# A nanobody against a cadherin domain of human Protocadherin-16

A proline in a loop of the target was the most distinctive residue of this site, with side chains from both the nanobody's framework and its CDR3 loop gathered around it. The target was a cadherin domain of human Protocadherin-16, and beside that loop its strands presented a face of small polar and aliphatic residues. All structures and binding outcomes described here were computed, and none was measured.

Target sequence: RQLYRPEPLPEVALPGSFVVRVTARDPDQGTNGQVTYSLAPGAHTHWFSIDPTSGIITTAASLDYELEPQPQLIVVATDGGLPPLASSATVSVALQDVNDNEPQF

Starting nanobody: QLQLVESGGGLVQPGGSLRLSCEASGFTLSNYFNGWYRQAPGKQRELVAFIDTDGDTYYADSVKGRFTISRDNAKNTVYLQMNSLRPEDTAIYYCATLDPYGYSGGEVDSYWGKGTPVTVSS

The two are predicted to dock like this:
């Protein structure tokens, strides 16, 4: 079972910010060109998005350190085999509390 | 008709144990990912534990070492053994089936039971 711990992400990161790229490889196939990525439901899954082809996770909403300082995502990877196989990995995103009540210029 | 039916919830004192069951009908649980979610009043539904098609498991940090998910394929049933219960475990617990081959908006398709309430209080 794979665990990803990307670099800490500031809670002020704008939607569309890069988080991490995950990669699954089907050990029964010689290529990874048929892997599709998705996210399992979760409390803060809507803060993120995953590209189904590349496995790149980006932010998709405003983040809130006080609500959840370390959101966890479950990534689901599915191949097109016969029978098709699926696996999962955990992404643990540490948020930075940029106690930034007064933005600086 | 596809159904997920949870049972085994109830009122329990802190430190106590409960075993939740989720029986599926109309489909084979082991073809999917199976999970337990919970929702406390005023909070979002959160993932507690799941088991994938290979039998690999995940647990939320808040329940690691206290909760155990398991699946009995012959009974088409998934279980959540909850030990050392705390007041913060109070929630409605939902059984979910996650279809890794279906998704919308980057999230897998899911099917949900009606939920079974668990209350932990002295």
């Amino acid at each position: 079972r794979q665990l990803y711990r990307p670099e800490p992400l500031p809670e002020v990161a704008l939607p569309g910010s890069f988080v991490v790229r995950v990669t699954a490889r089907d050990p029964d196939q010689g290529t990874n060109g048929q892997v599709t990525y998705s996210l399992a439901p979760g409390a803060h899954t809507h803060w993120f998005s995953i590209d189904p082809t590349s496995g790149i996770i980006t932010t998709a909403a405003s983040l809130d350190y006080e609500l959840e300082p370390q959101p966890q995502l479950i990534v689901v990877a599915t191949d097109g085999g016969l029978p098709p196989l699926a696996s999962s990995a955990t992404v643990s995103v540490a948020l930075q509390d940029v106690n930034d009540n007064e933005p600086q210029f | 008709q596809l159904q997920l039916v949870e049972s085994g919830g109830g009122l329990v004192q802190p430190g106590g144990s409960l075993r939740l069951s989720c029986e599926a009908s109309g489909f084979t649980l082991s073809n999917y990912f199976n999970g337990w979610y919970r929702q406390a009043p005023g909070k979002q539904r959160e993932l507690v534990a799941f088991i994938d098609t290979d039998g690999d498991t995940y647990y939320a940090d808040s329940v690691k070492g206290r909760f155990t998910i398991s699946r009995d394929n012959a009974k088409n049933t998934v279980y959540l053994q909850m030990n050392s219960l705390r007041p913060e475990d109070t929630a409605i617990y939902y059984c979910a089936t996650l279809d890794p081959y279906g998704y919308s908006g980057g999230e897998v398709d899911s099917y949900w039971g009606k939920g079974t309430p668990v209350t932990v209080s002295s």

Residues are numbered sequentially along each chain, not by an antibody scheme. The proline, target Pro41, lay against binder Tyr37, Leu98, Glu107 and Trp112. Binder Gly106 and Val108 formed main-chain hydrogen bonds with nearby target Leu39, while aromatic rings from CDR1, CDR2 and CDR3 covered the strands. Each round mutated the current lead, initially this starting design, and was judged against it.

## Side chains over the strand face

Round 1 made p.Val108Leu, and the binder ended up with worse predicted binding. In CDR3, Val108 had rested against target Leu39 and Val76 while pairing with the Leu39 backbone. The leucine variant could not be placed reliably on the target. A longer side chain may have crowded this close approach, and leucine also lacks the β-branching that suits valine to an extended backbone.

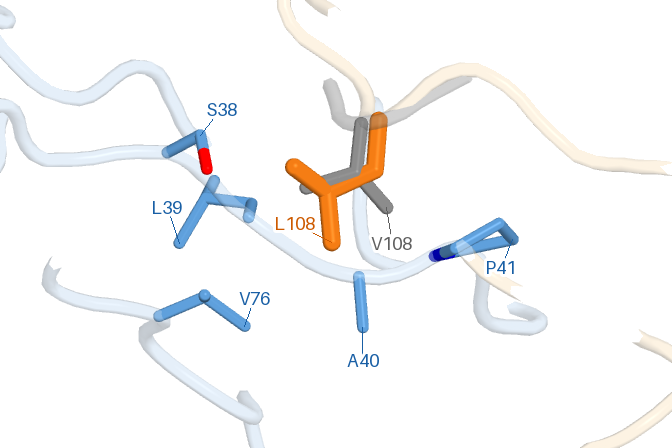
The p.Val108Leu site, with the old side chain in gray, the new one in orange, and target Ser38, Leu39, Ala40, Pro41 and Val76 in blue. Here and below, any dashes link polar atoms that lie close in one sampled model; some don't hold up in repeat predictions, and the text doesn't count them.

For the p.Phe50Arg variant of round 2, binding was expected to be weaker than the current lead's. The CDR2 phenylalanine had touched target Arg1, Ile74 and Ser88, and no dependable complex emerged with arginine. A positive charge was probably ill suited to a place between a hydrophobic isoleucine and another arginine.

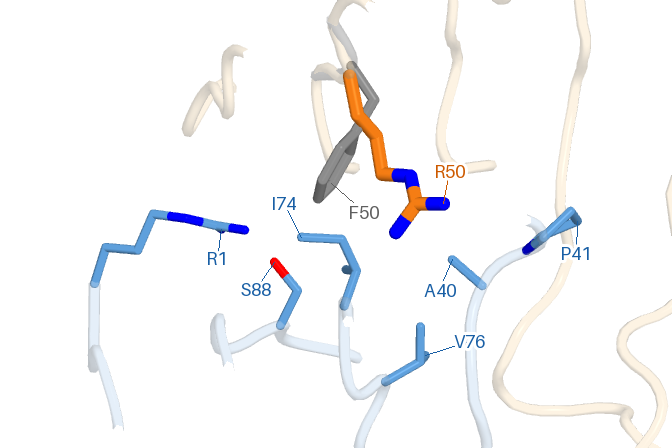
The p.Phe50Arg variant laid onto the earlier design's pose, with target Arg1, Ile74 and Ser88.

In round 3, the model suggested that p.Tyr101Leu with p.Ser110Asn greatly hindered recognition of the target. Within CDR3, Tyr101 had covered target Thr78, Pro84 and Ala86 and hydrogen-bonded to the Pro84 backbone, whereas Ser110 only grazed target Pro41. The variant's binding mode was uncertain. Losing the ring seemed the likelier cause, although the mutations were not separated.

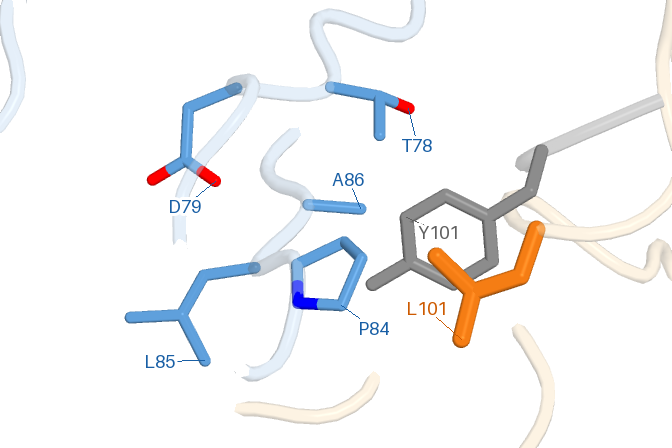
The p.Tyr101Leu site beside target Thr78, Pro84 and Ala86.

## CDR2 near the target's first residue

With p.Asp52Gly in round 4, the binder was expected to bind less tightly. Its Asp52 had only brushed target Ser88; glycine made no lasting contact, and binder Phe50 lost touch with target Arg1. These small changes did not fully explain the result. Glycine may have loosened CDR2, or a negative charge near target Arg1 may have been useful.

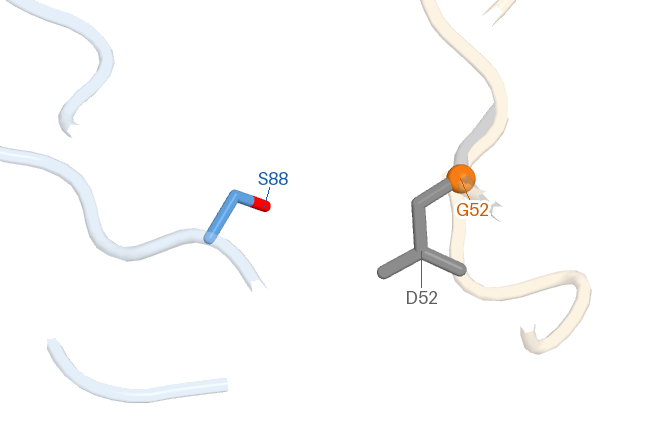
The p.Asp52Gly site next to target Ser88.

Round 5 compared p.Asp54Ser plus p.Tyr58Gly with the current lead, and the computed outcome was strongly negative for binding. Binder Asp54 had scarcely reached target Ala86, but binder Tyr58 had hydrogen-bonded to target Gln72 and leaned on Ile74. No convincing arrangement was found for the variant. Removing the whole tyrosine side chain plausibly mattered more, though the pair could not establish that.

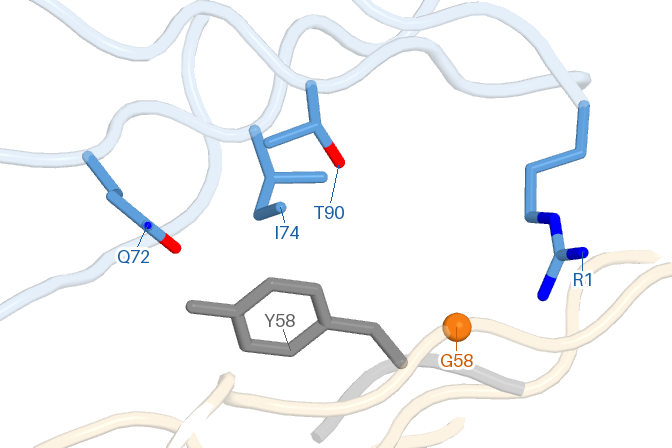
The p.Tyr58Gly site with target Arg1, Gln72, Ile74 and Thr90.

## CDR3 and CDR1 around target Ala86

Relative to the current lead, p.Tyr101Thr with p.Glu107Ser greatly weakened the predicted association in round 6. The original CDR3 side chains had met separate patches, the tyrosine at target Thr78, Pro84 and Ala86 and the glutamate at target Pro41. The variant's placement was unresolved, perhaps because the shorter polar replacements left both patches poorly covered.

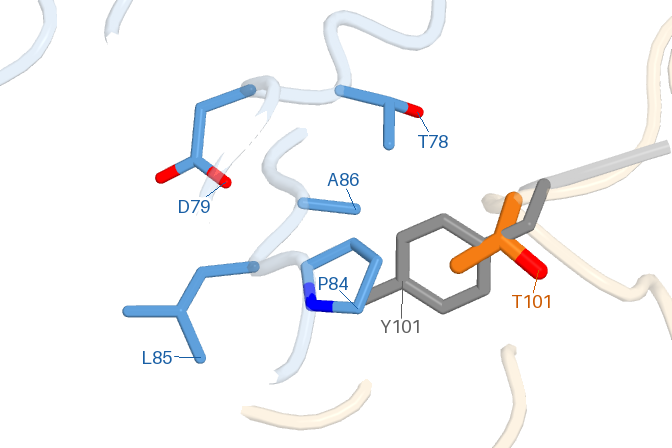
The p.Tyr101Thr site facing target Thr78, Pro84 and Ala86.

As for round 7, which combined p.Tyr101Leu and p.Val108Phe, the binder ended up binding worse in the model. The pair took a ring away from target Pro84 and added one where valine had fitted against target Leu39 and Val76. New contacts could not be assigned with confidence, but too little surface at the first site and too much bulk at the second was a reasonable reading.

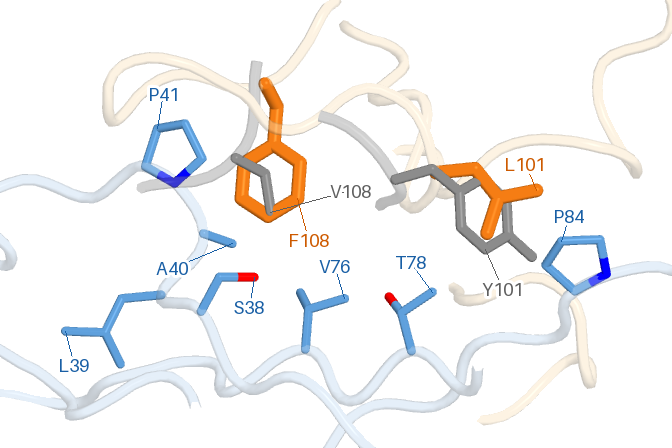
The p.Val108Phe and p.Tyr101Leu sites with target Leu39, Pro41, Val76, Thr78 and Pro84.

For p.Phe33Leu in round 8, expected binding was weaker than the current lead's. In CDR1, Phe33 had spanned target Val76, Ala86 and Ser87, and the leucine variant settled into no clear orientation. Since leucine is also hydrophobic, the breadth and flatness of the ring probably mattered over these small residues.

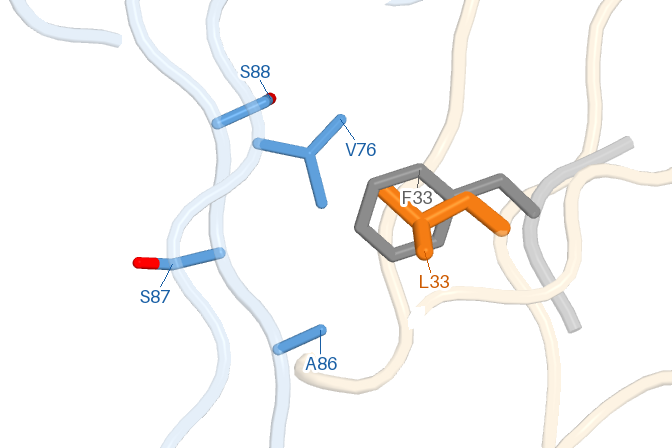
The p.Phe33Leu site over target Val76, Ala86, Ser87 and Ser88.

## The flanks at target Ile74 and Pro41

The model suggested that p.Tyr58Trp with p.Glu107Val, in round 9, enhanced recognition of the target. Binder Trp58 kept the hydrogen bond to target Gln72 and the contact with Ile74, and its larger ring also pressed against target Arg1, Gln72 and Thr90. The backbone of binder Thr57 gained a hydrogen bond to target Arg1. Binder Val107 met target Pro41 as glutamate had, now offering a nonpolar partner to the proline ring. Either mutation could have supplied the gain, and both were carried into the new lead.

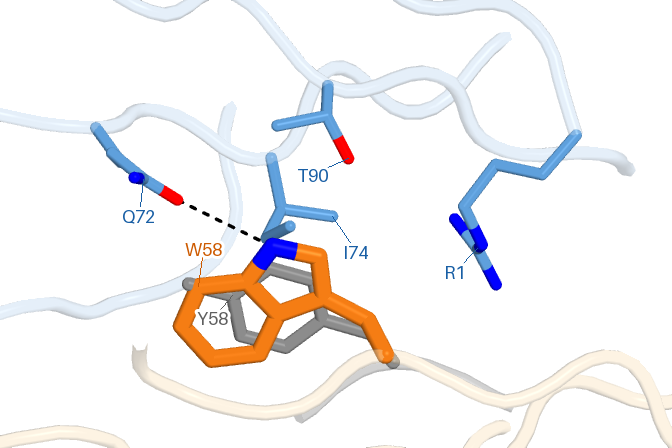
The p.Tyr58Trp site among target Arg1, Gln72, Ile74 and Thr90.

With p.Thr57Val and p.Val107Ile in round 10, the binder was expected to bind about as tightly as the current lead. Its Val57 retained the hydrogen bond to target Arg1, understandably for a bond made by the main chain, and its Ile107 sat against target Pro41 as valine had. Both positions appeared to tolerate these similarly shaped side chains, but neither mutation was kept.

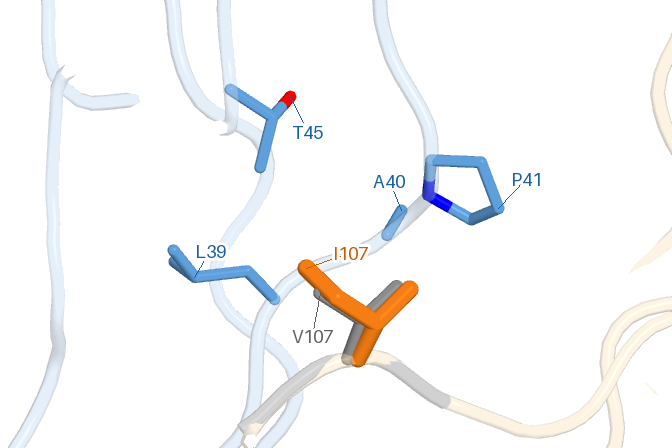
The p.Val107Ile site near target Leu39, Ala40, Pro41 and Thr45.

Round 11 introduced p.Val107Pro and p.Ser110Ile, with a computed outcome that was sharply negative for binding. Binder Val107 had contacted target Pro41, binder Ser110 had lain at its fringe, and the variant gave no trustworthy complex. Proline may have distorted the backbone between binder Gly106 and Val108, both bonded to target Leu39, although crowding by the isoleucine was also possible.

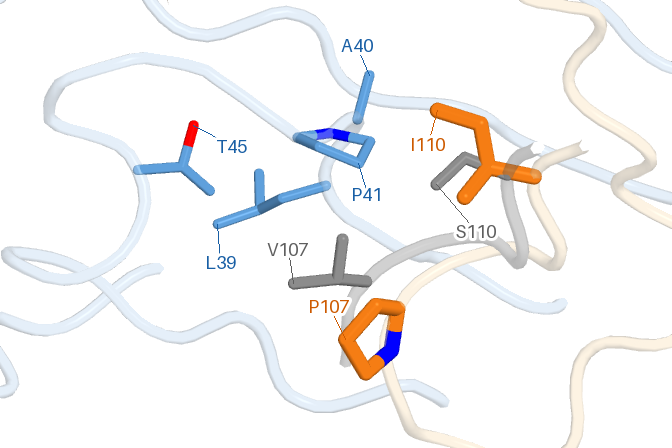
The p.Val107Pro and p.Ser110Ile sites near target Leu39, Ala40, Pro41 and Thr45.

## The loops at target Pro84 and Pro41

Relative to the current lead, p.Trp58Tyr with p.Tyr101Phe strengthened the predicted association in round 12. The restored binder Tyr58 touched target Arg1 and Ile74 and bonded to Gln72, but did not reach Thr90. Binder Phe101 added target Leu85 to its contacts with Thr78, Pro84 and Ala86, while binder Pro100 lost its backbone hydrogen bond to target Thr78.

In the preceding lead, binder Tyr101 had no longer shown its hydrogen bond to target Pro84, so shedding the hydroxyl may have cost little. The separate contributions remained unknown, but tryptophan was evidently not required at binder position 58. This variant became the current lead, with Val107 retained.

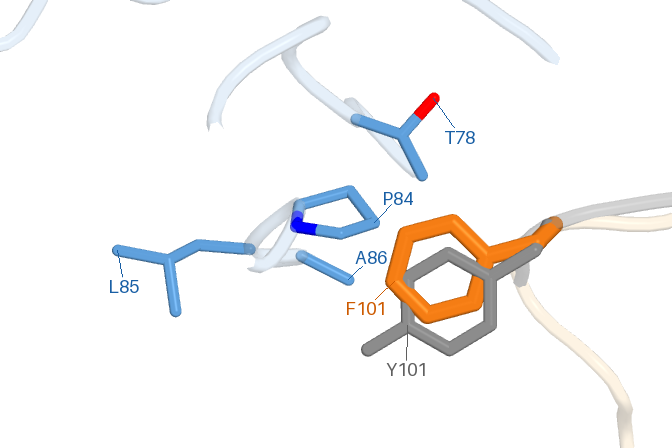
The p.Tyr101Phe site with target Thr78, Pro84, Leu85 and Ala86.

As for p.Leu98Phe with p.Val107Leu in round 13, the binder ended up with far worse predicted binding. Both original CDR3 residues had rested on target Pro41, and their replacements could not be positioned with any certainty. Enlarging both may have overfilled a space shared with binder Tyr37 and Trp112.

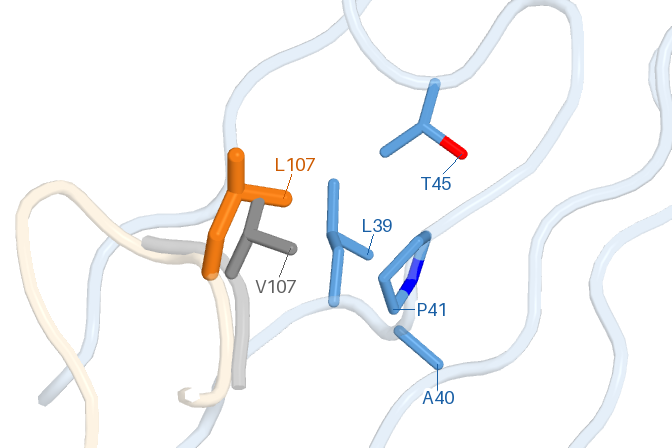
The p.Val107Leu site beside target Leu39, Ala40, Pro41 and Thr45.

## From target Arg1 across the strands

For the p.Phe50Met variant of round 14, binding was expected to be stronger than the current lead's. Methionine kept the contact with target Ile74 but gave up those with Arg1 and Ser88. Binder Asp56 now lay against target Arg1 and formed a salt bridge with it. The slimmer, flexible side chain may have freed the arginine to meet the acidic part of CDR2 while preserving nonpolar cover for the isoleucine. The mutation was carried forward.

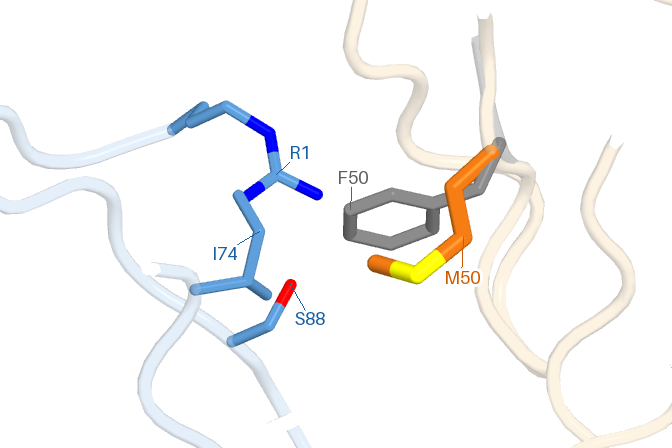
The p.Phe50Met site with target Arg1, Ile74 and Ser88.

In round 15, the model suggested that p.Asp52Leu with p.Leu98Phe severely hindered recognition. In the current lead, binder Asp52 formed a salt bridge with target Arg1 and a hydrogen bond to Ser88, neither of which a leucine side chain could make. Phenylalanine again replaced the leucine beside target Pro41. No reliable binding geometry remained, and lost charge pairing, crowding or both could have been responsible.

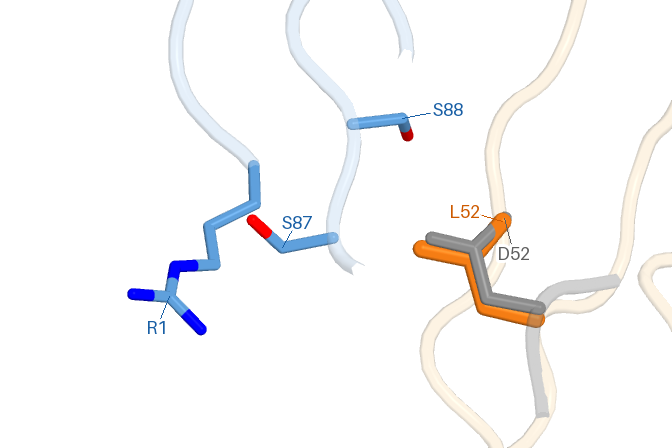
The p.Asp52Leu site near target Arg1, Ser87 and Ser88.

With p.Tyr58Asp in round 16, the binder was expected to bind much less tightly. Aspartate still touched target Arg1, though without a salt bridge, and both the contact with target Ile74 and the hydrogen bond to Gln72 disappeared. This single mutation suggested that the position needed the reach and surface of a large ring, for which a negative charge was no substitute.

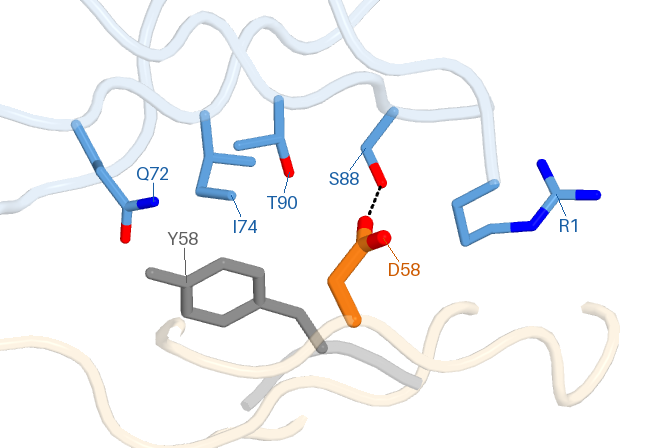
The p.Tyr58Asp site with target Arg1, Gln72, Ile74, Ser88 and Thr90.

Round 17 set p.Asp52His plus p.Phe101Glu against the current lead, and the computed outcome was heavily negative for binding. Histidine removed a carboxylate that had engaged target Arg1 and Ser88, while glutamate put a charge where a ring had covered target Thr78, Pro84, Leu85 and Ala86. The variant had no well-defined placement, and either chemical mismatch could have contributed.

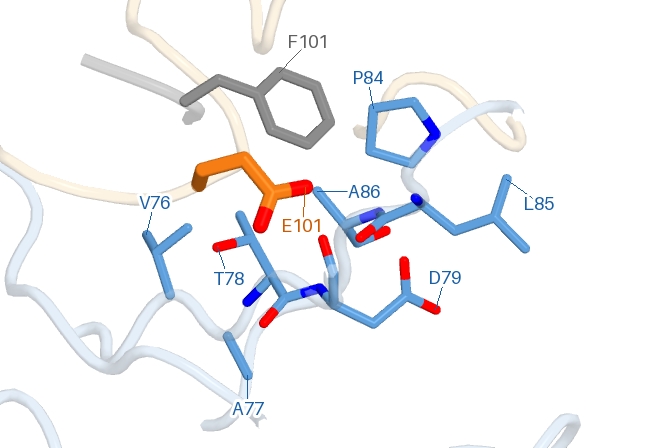
The variant carrying p.Phe101Glu laid onto the earlier design's pose, with target Thr78, Pro84, Leu85 and Ala86.

## The interface as a whole

The best design overall came from round 14. It differed from the start by p.Phe50Met, p.Tyr101Phe and p.Glu107Val, and its predicted binding was far better.

Final nanobody: QLQLVESGGGLVQPGGSLRLSCEASGFTLSNYFNGWYRQAPGKQRELVAMIDTDGDTYYADSVKGRFTISRDNAKNTVYLQMNSLRPEDTAIYYCATLDPFGYSGGVVDSYWGKGTPVTVSS

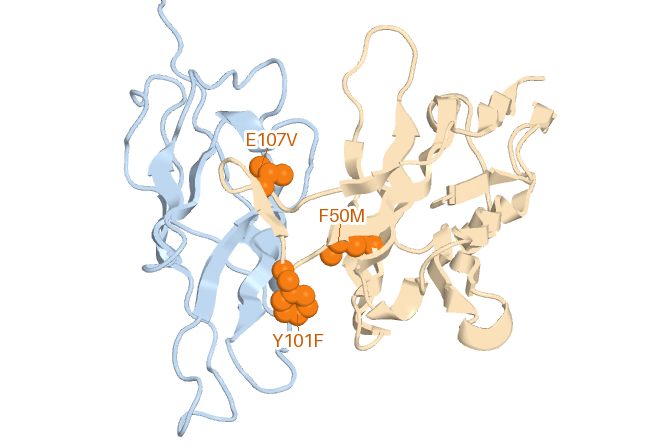
The final complex, with the target in pale blue, the binder in pale orange and the side chains that differ from the start as orange spheres.

The predictions favored aromatic rings across the target's strands and the adjoining loop: binder Phe33 over target Val76 and Ala86, binder Phe101 against target Pro84 and Leu85, and a hydrogen-bonding tyrosine or tryptophan at binder position 58 for target Gln72 and Ile74. Around target Arg1, they favored acidic residues at binder positions 52 and 56, with a flexible, nonpolar methionine at position 50. At target Pro41 and Leu39, they favored moderately sized aliphatic residues in the binder, namely Leu98, valine or isoleucine at 107, and Val108, with the main-chain pairing intact.

On the evidence of single mutations, the binder changes to avoid were leucine at 33 or 108, arginine at 50, glycine at 52 and aspartate at 58. Paired mutations argued, less directly, against a nonaromatic residue at 101, added bulk at 98 and proline at 107.